# Side-chain swaps at a nanobody interface with a bacterial carrier domain

## The starting design

The starting design was a 117-residue nanobody (VHH) set against a helix and an adjoining loop of a carrier domain-containing protein from the Terrabacteria group. All structures were computer models, and every effect on binding was predicted by evaluating those models rather than measured. Residues are numbered sequentially along each chain, without an antibody numbering scheme.

Target sequence: MYEEKIKKDLYKILCNVYSSSDKIKNISPDTDFKKEGMDSIMFVELIIEIENHFKIDFPYEKMTLKQAGSIKAICEIISSLKYCKETAND

Starting nanobody: EVQLVESGGGLVQTGGSLRLSCTASGSFLNVNFNGWYRQVPGTQYELVAGINRRGSTLYEDSVKGRFTISRDNAKNTLYLQMNSLKPEDTGMYYCAGYSSSSKSFSWGQGTQVTVSS

A model of the two together, with the target as the first chain:
Amino acid sequence: MYEEKIKKDLYKILCNVYSSSDKIKNISPDTDFKKEGMDSIMFVELIIEIENHFKIDFPYEKMTLKQAGSIKAICEIISSLKYCKETAND
Amino acid sequence: EVQLVESGGGLVQTGGSLRLSCTASGSFLNVNFNGWYRQVPGTQYELVAGINRRGSTLYEDSVKGRFTISRDNAKNTLYLQMNSLKPEDTGMYYCAGYSSSSKSFSWGQGTQVTVSS
């Protein structure tokens, strides 16, 4: 699965959690969710919906806003779960 | 409709222990995530501990090594064992469950935990 595809799907899920905030669809992948008003209730919803969408077992030791509090951080976690670290071929 | 009822709160001294219980009126079978949240009035809810359908657990950093979440599916009961309690653990503790089928949380009414110095 391409990382850009994962990122697009994450933005859609995130917008649903924030109830269609226009600001959320345009945030940087590095933007801290906590700074955009995410609380721990919304965060659980986000992670569970990610698990269901990507058919993965999200690592619960990383289920914190500290470790999974941005699109980039979640992308990295999903990528490592869906496939072993992809080695680029020339 | 699933109703969640917490019990086991109370007043305890620093260093003491409490065991919270949360009994569901219905099955936990449709629940993706169960957790304990706490709140001091005027603050945001804080996830203290959670457990998923597969039994994987998570804890807020400040409670790791002191609190243990567990679930008894046969009794439809969620537990939180709280050891080495500190005054900063004081708050209203809520049992919660999230279902992806309904995209909604179920909440209990809360049980007060007060830790005196």

The nanobody's framework met one end of the helix. Y37, Y45 and W107 surrounded target I41, while Y45 and L47 made backbone hydrogen bonds to target S40. From CDR3, F105 covered target I41 and V44, Y98 lay against target E45 and I48, and Y98, S100 and K103 all made polar contacts with target E49. From CDR1, N32 touched target I48, and F33 reached across target V44, I48 and Y60. CDR2 faced the loop, where binder N52, S56 and L58 gathered around target Y60 and binder R54 paired with target D57.

## The hydrophobic face of the helix

The first variant, F33W in CDR1 with N52D in CDR2, was predicted to destabilize the complex relative to the start. The tryptophan still covered target V44 and I48 but lost target Y60. The aspartate stayed against Y60 while bringing a negative charge close to target E51. Either the lost packing or charge repulsion could have been responsible.

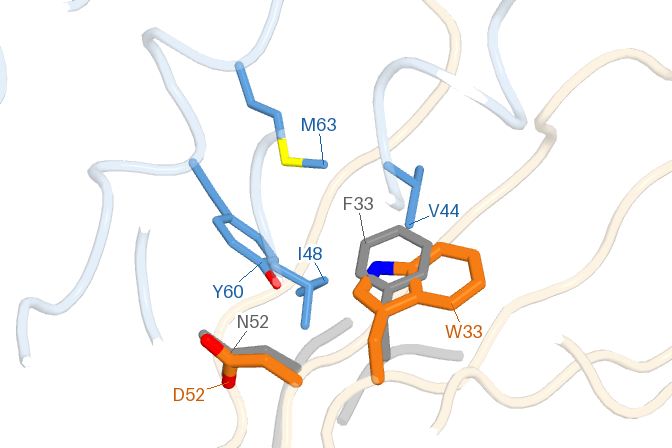
F33W and N52D are shown with target V44, I48, Y60 and M63, with old side chains in gray, new ones in orange and target residues in blue. Here and below, any dashes link polar atoms that lie close in one sampled model; some don't hold up in repeat predictions, and the text doesn't count them.

Combining F33D with the CDR3 swaps S100P and F105Y was predicted to destabilize the complex severely. The model gave no reliable placement, so the new contacts were unknown. The swaps put a charge where F33 had covered hydrophobic residues, removed the serine that hydrogen-bonded to target E49 and N52, and added a hydroxyl to the ring over target I41 and V44.

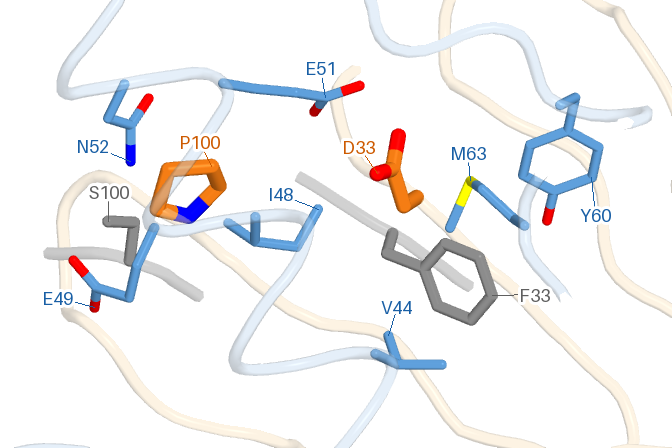
F33D and S100P are shown near target V44, I48, E49, N52 and Y60.

A large destabilization was also predicted for F33A with S100R, and the binding mode was again uncertain. Alanine probably could not fill the space between target V44, I48 and Y60, while arginine was much bulkier than the serine beside target E49.

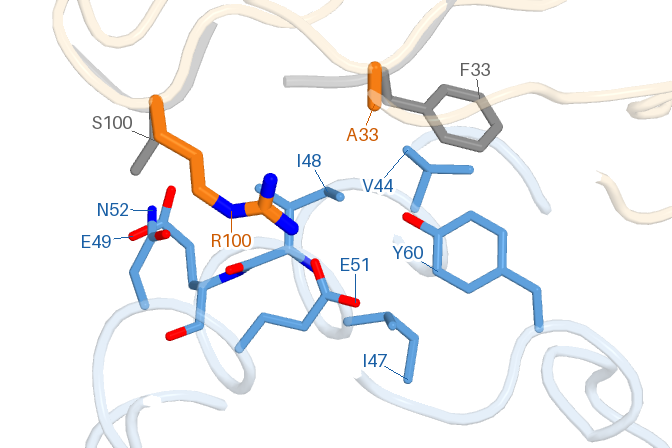
S100R and F33A are laid onto the earlier design's pose, near target V44, I48, E49, N52 and Y60.

The CDR1 pair N32R and F33L was predicted to destabilize the complex greatly. Both original residues had touched target I48, but the variant could not be placed dependably. Leucine lacks the flat ring of phenylalanine, and arginine added bulk and charge next to it; their effects could not be separated.

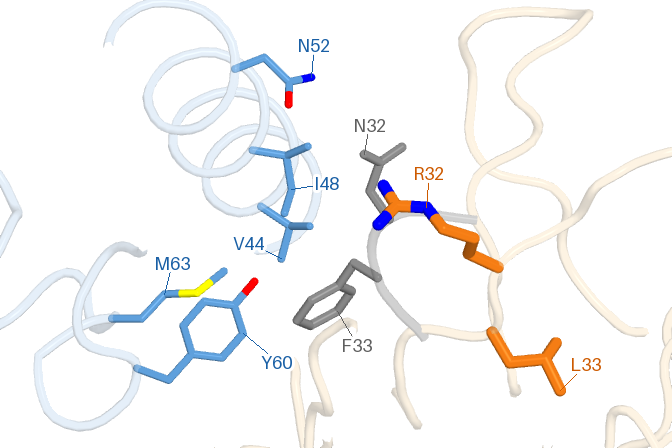
F33L and N32R are laid onto the earlier design's pose, near target V44, I48 and Y60.

For N52S with F105L, the prediction was a much less stable complex, with no well-defined arrangement. Both swaps shrank a contacting side chain, one against target Y60 and the other over target I41 and V44, which may have left too little packing.

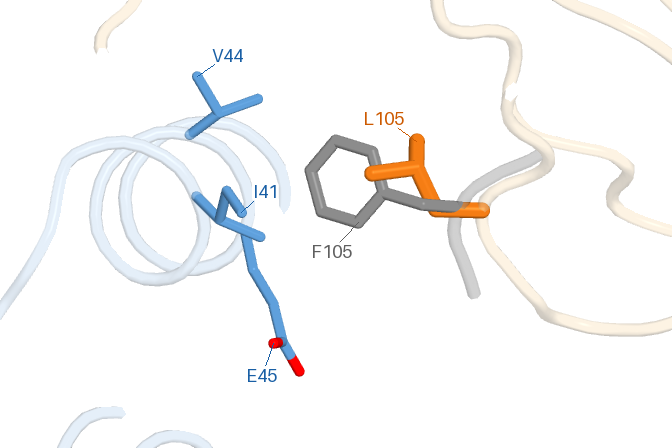
F105L is laid onto the earlier design's pose, beside target I41, V44 and E45.

Together, N32D, S56T and F105W were predicted to stabilize the complex, and this variant became the best design so far. Each residue kept its partners: D32 on target I48, T56 on target Y60, and W105 on target I41 and V44. The larger indole and threonine's extra methyl may have covered these surfaces more fully, although no single swap could be credited.

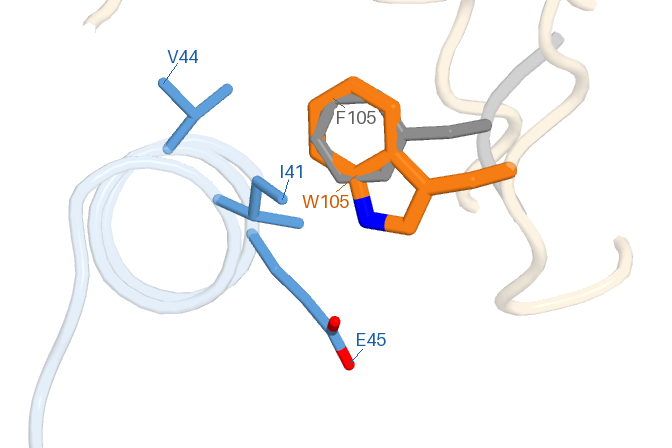
F105W is shown beside target I41, V44 and E45.

## CDR2 and the loop around target Y60

Adding F33Y and the CDR2 swap T57D was predicted to destabilize the complex, so neither was kept. Tyrosine covered target V44 and I48 as phenylalanine had, and binder position 57 only grazed target Y60 before and after. In the framework, however, Y37 lost its packing on target S40, and Y45 lost its backbone hydrogen bond to that residue. The nanobody may have sat slightly differently.

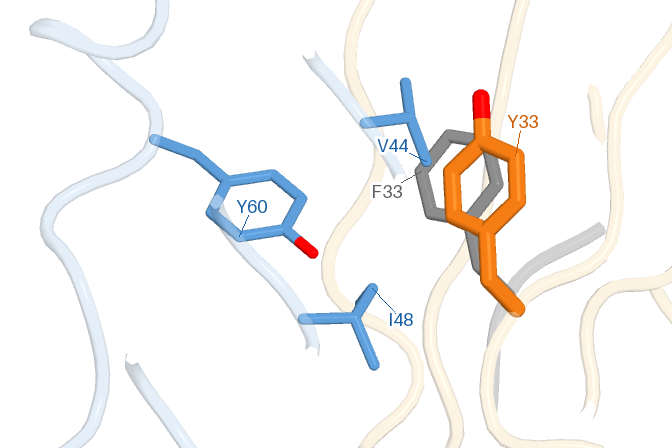
F33Y is shown with target V44, I48 and Y60.

N34T in CDR1 with L58V in CDR2 was predicted to stabilize the complex further, and both swaps joined the best design so far. Position 34 had no consistent target contact in either form, and valine met target Y60 and M63 just as leucine had, so these contacts did not explain the gain. In the resulting model, binder N52 hydrogen-bonded to target Y60, F33 reached both Y60 and M63, and R54 paired with target E51 as well as D57.

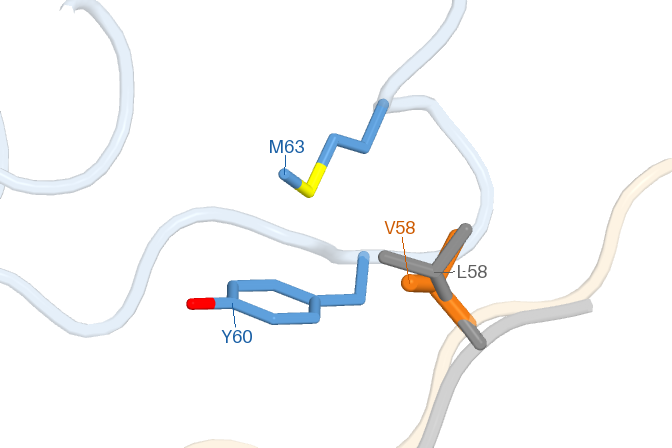
L58V is shown against target Y60 and M63.

The variant carrying N52W and S100V was predicted to destabilize the complex strongly. Tryptophan gave up the asparagine's contacts with target Y60 and lay against target V44, I47, I48 and M63. Valine touched target I48, E49 and N52 but could not make the serine's hydrogen bonds. Binder V58 also left Y60, and K103 no longer packed against E49. New hydrogen bonds from binder R54 to the target F58 backbone and from W105 to target E45 apparently did not compensate.

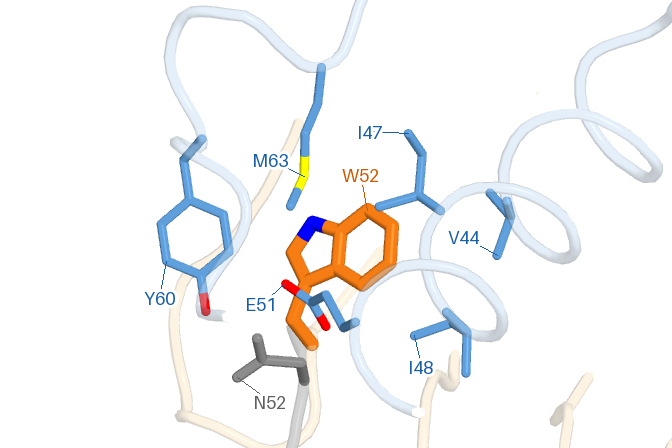
N52W is shown among target V44, I47, I48, Y60 and M63.

## The CDR3 edge near target E49

F28I in CDR1, with S99N and K103R in CDR3, was predicted to leave stability about the same, and the best design so far stood. Positions 28 and 99 made no lasting target contact before or after. Arginine preserved the lysine's salt bridge with target E49 but rested against target N16 instead.

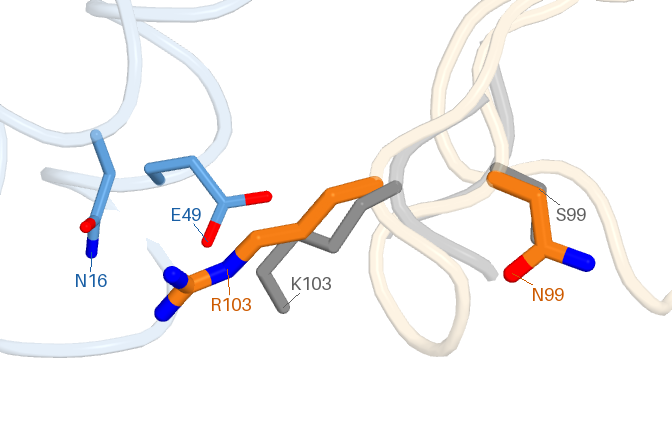
K103R and S99N are shown near target N16 and E49.

Pairing K103R with N30I in CDR1 likewise made no appreciable predicted difference, and was not carried forward. Position 30 stayed clear of the target. This time the arginine formed salt bridges with both target E45 and E49 and hydrogen-bonded to the target N16 backbone. Such edge contacts may add little because water competes for the same groups.

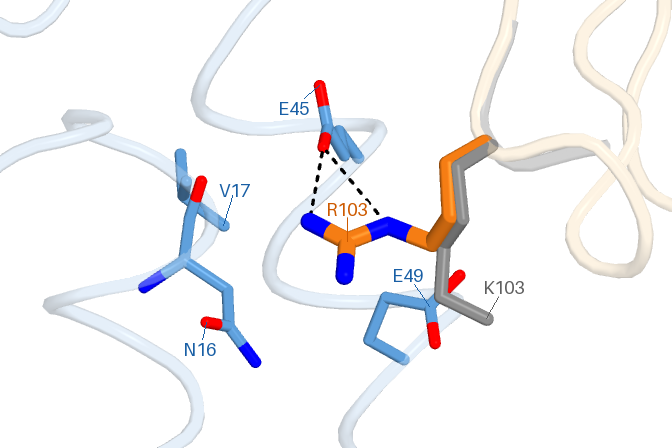
K103R is shown with target N16, V17, E45 and E49.

With V58I and K103H, predicted stability was again essentially unchanged, and neither swap was adopted. Isoleucine kept valine's contacts with target Y60 and M63, whereas histidine lost the salt bridge and only brushed target E49. Unless the swaps offset each other, that salt bridge contributed little.

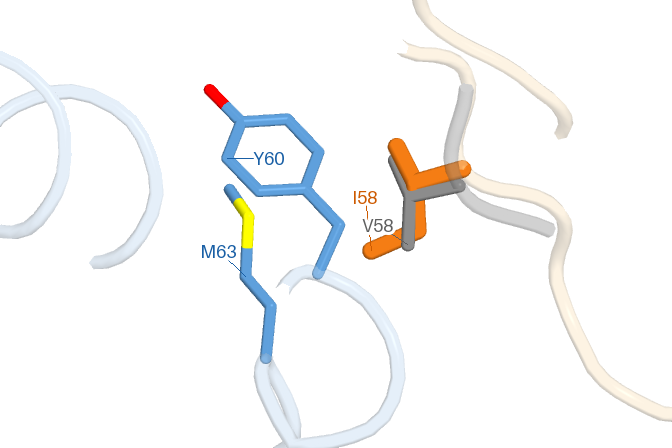
V58I is shown against target Y60 and M63.

## Contacts spanning the helix and loop

F33K, T57R and Y98G together were predicted to destabilize the complex markedly. The nanobody shifted, and K33 left target V44 and I48 for salt bridges with target E51 and D57 and a hydrogen bond to the target F58 backbone. Glycine lost all of Y98's contacts with target E45, I48 and E49, and binder R57 found no stable partner. Binder D32 moved from target I48 to the like-charged target D57, and binder N52 lost its hydrogen bond to Y60. The new ion pairs seemed a poor exchange for two aromatic rings on the helix.

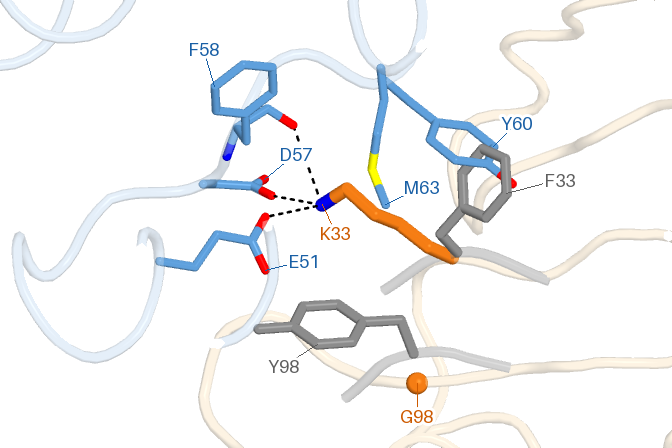
F33K and Y98G are shown with the old binder laid onto the new pose, alongside target E51, D57, F58, Y60 and M63.

The CDR2 pair N52D and V58I was predicted to destabilize the complex. Both positions kept their contacts, including the hydrogen bond to target Y60, but the aspartate again sat near target E51. Since V58I had appeared in a neutral variant, charge repulsion was the likelier cause.

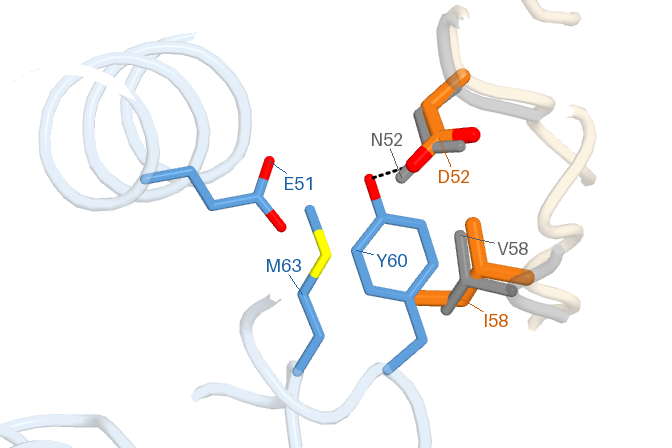
N52D and V58I are shown with target E51, Y60 and M63.

Substantial destabilization was predicted for F33Y with N52Q. Tyrosine retained target V44 and I48 but lost Y60 and M63. The longer glutamine also left Y60, touching target I48 and hydrogen-bonding to target E51, while binder R54 lost its salt bridge to E51. A loosened hold on the target loop was a plausible explanation.

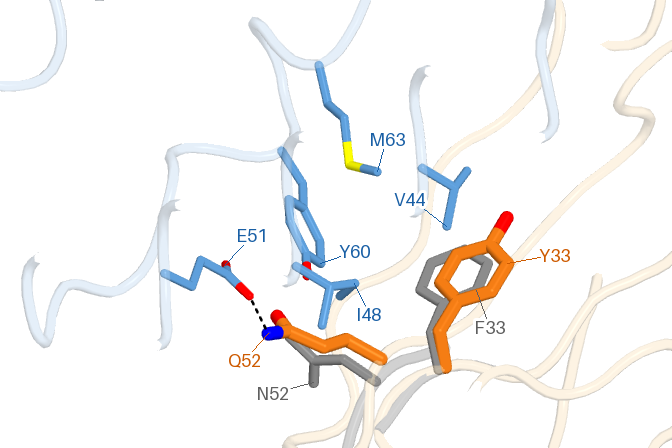
F33Y and N52Q are shown among target V44, I48, E51, Y60 and M63.

T56V with S100R was predicted to make the complex less stable. Valine stayed on target Y60. Arginine touched target I48, formed a salt bridge with target E49 and kept a hydrogen bond to target N52, but binder Y98 and K103 both stopped packing against E49. The long side chain may have crowded its neighbors despite its suitable charge.

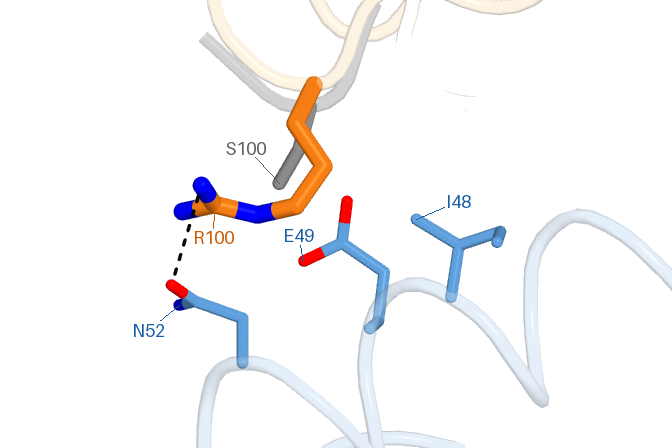
S100R is shown with target I48, E49 and N52.

The combination of R54D and W105M was predicted to destabilize the complex sharply, and no trustworthy binding geometry emerged. Aspartate put a negative charge where arginine had paired with target E51 and D57, and methionine replaced the broad ring over target I41 and V44. Either could have disrupted the interface.

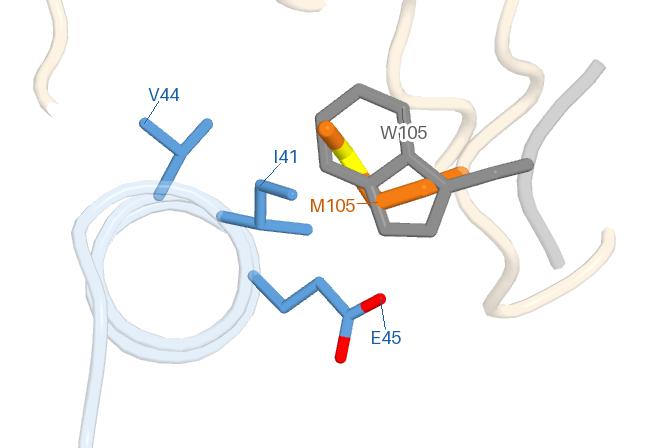
W105M is shown beside target I41, V44 and E45.

## The interface as a whole

The best design overall carried N32D, N34T, S56T, L58V and F105W. It was predicted to form a more stable complex than the starting nanobody, with moderate confidence in the modelled interface.

Final nanobody: EVQLVESGGGLVQTGGSLRLSCTASGSFLNVDFTGWYRQVPGTQYELVAGINRRGTTVYEDSVKGRFTISRDNAKNTLYLQMNSLKPEDTGMYYCAGYSSSSKSWSWGQGTQVTVSS

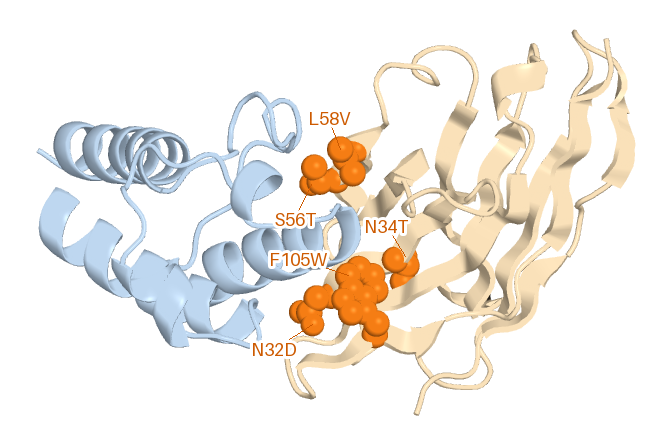
The whole final complex is shown with the target in pale blue, the binder in pale orange and the side chains that differ from the start as orange spheres.

Because swaps were always combined, the preferences at individual positions remain inferences. The predictions favored aromatic cover for target I41, V44 and I48, supplied by binder F33, Y98 and W105 and supported by framework Y37, Y45 and W107. Every variant that replaced F33 fared worse, even with another aromatic residue. Around target Y60 and M63, the predictions favored asparagine at binder position 52 and compact side chains such as T56 and V58.

Along the acidic margin, the favored design kept R54 opposite target E51 and D57 and a small hydrogen-bonding serine at position 100, whereas position 103 tolerated lysine, arginine or histidine. The predictions argued against acidic residues at binder positions 52 and 54, bulkier residues at 52 and 100, and giving up aromatic packing on the helix for additional salt bridges.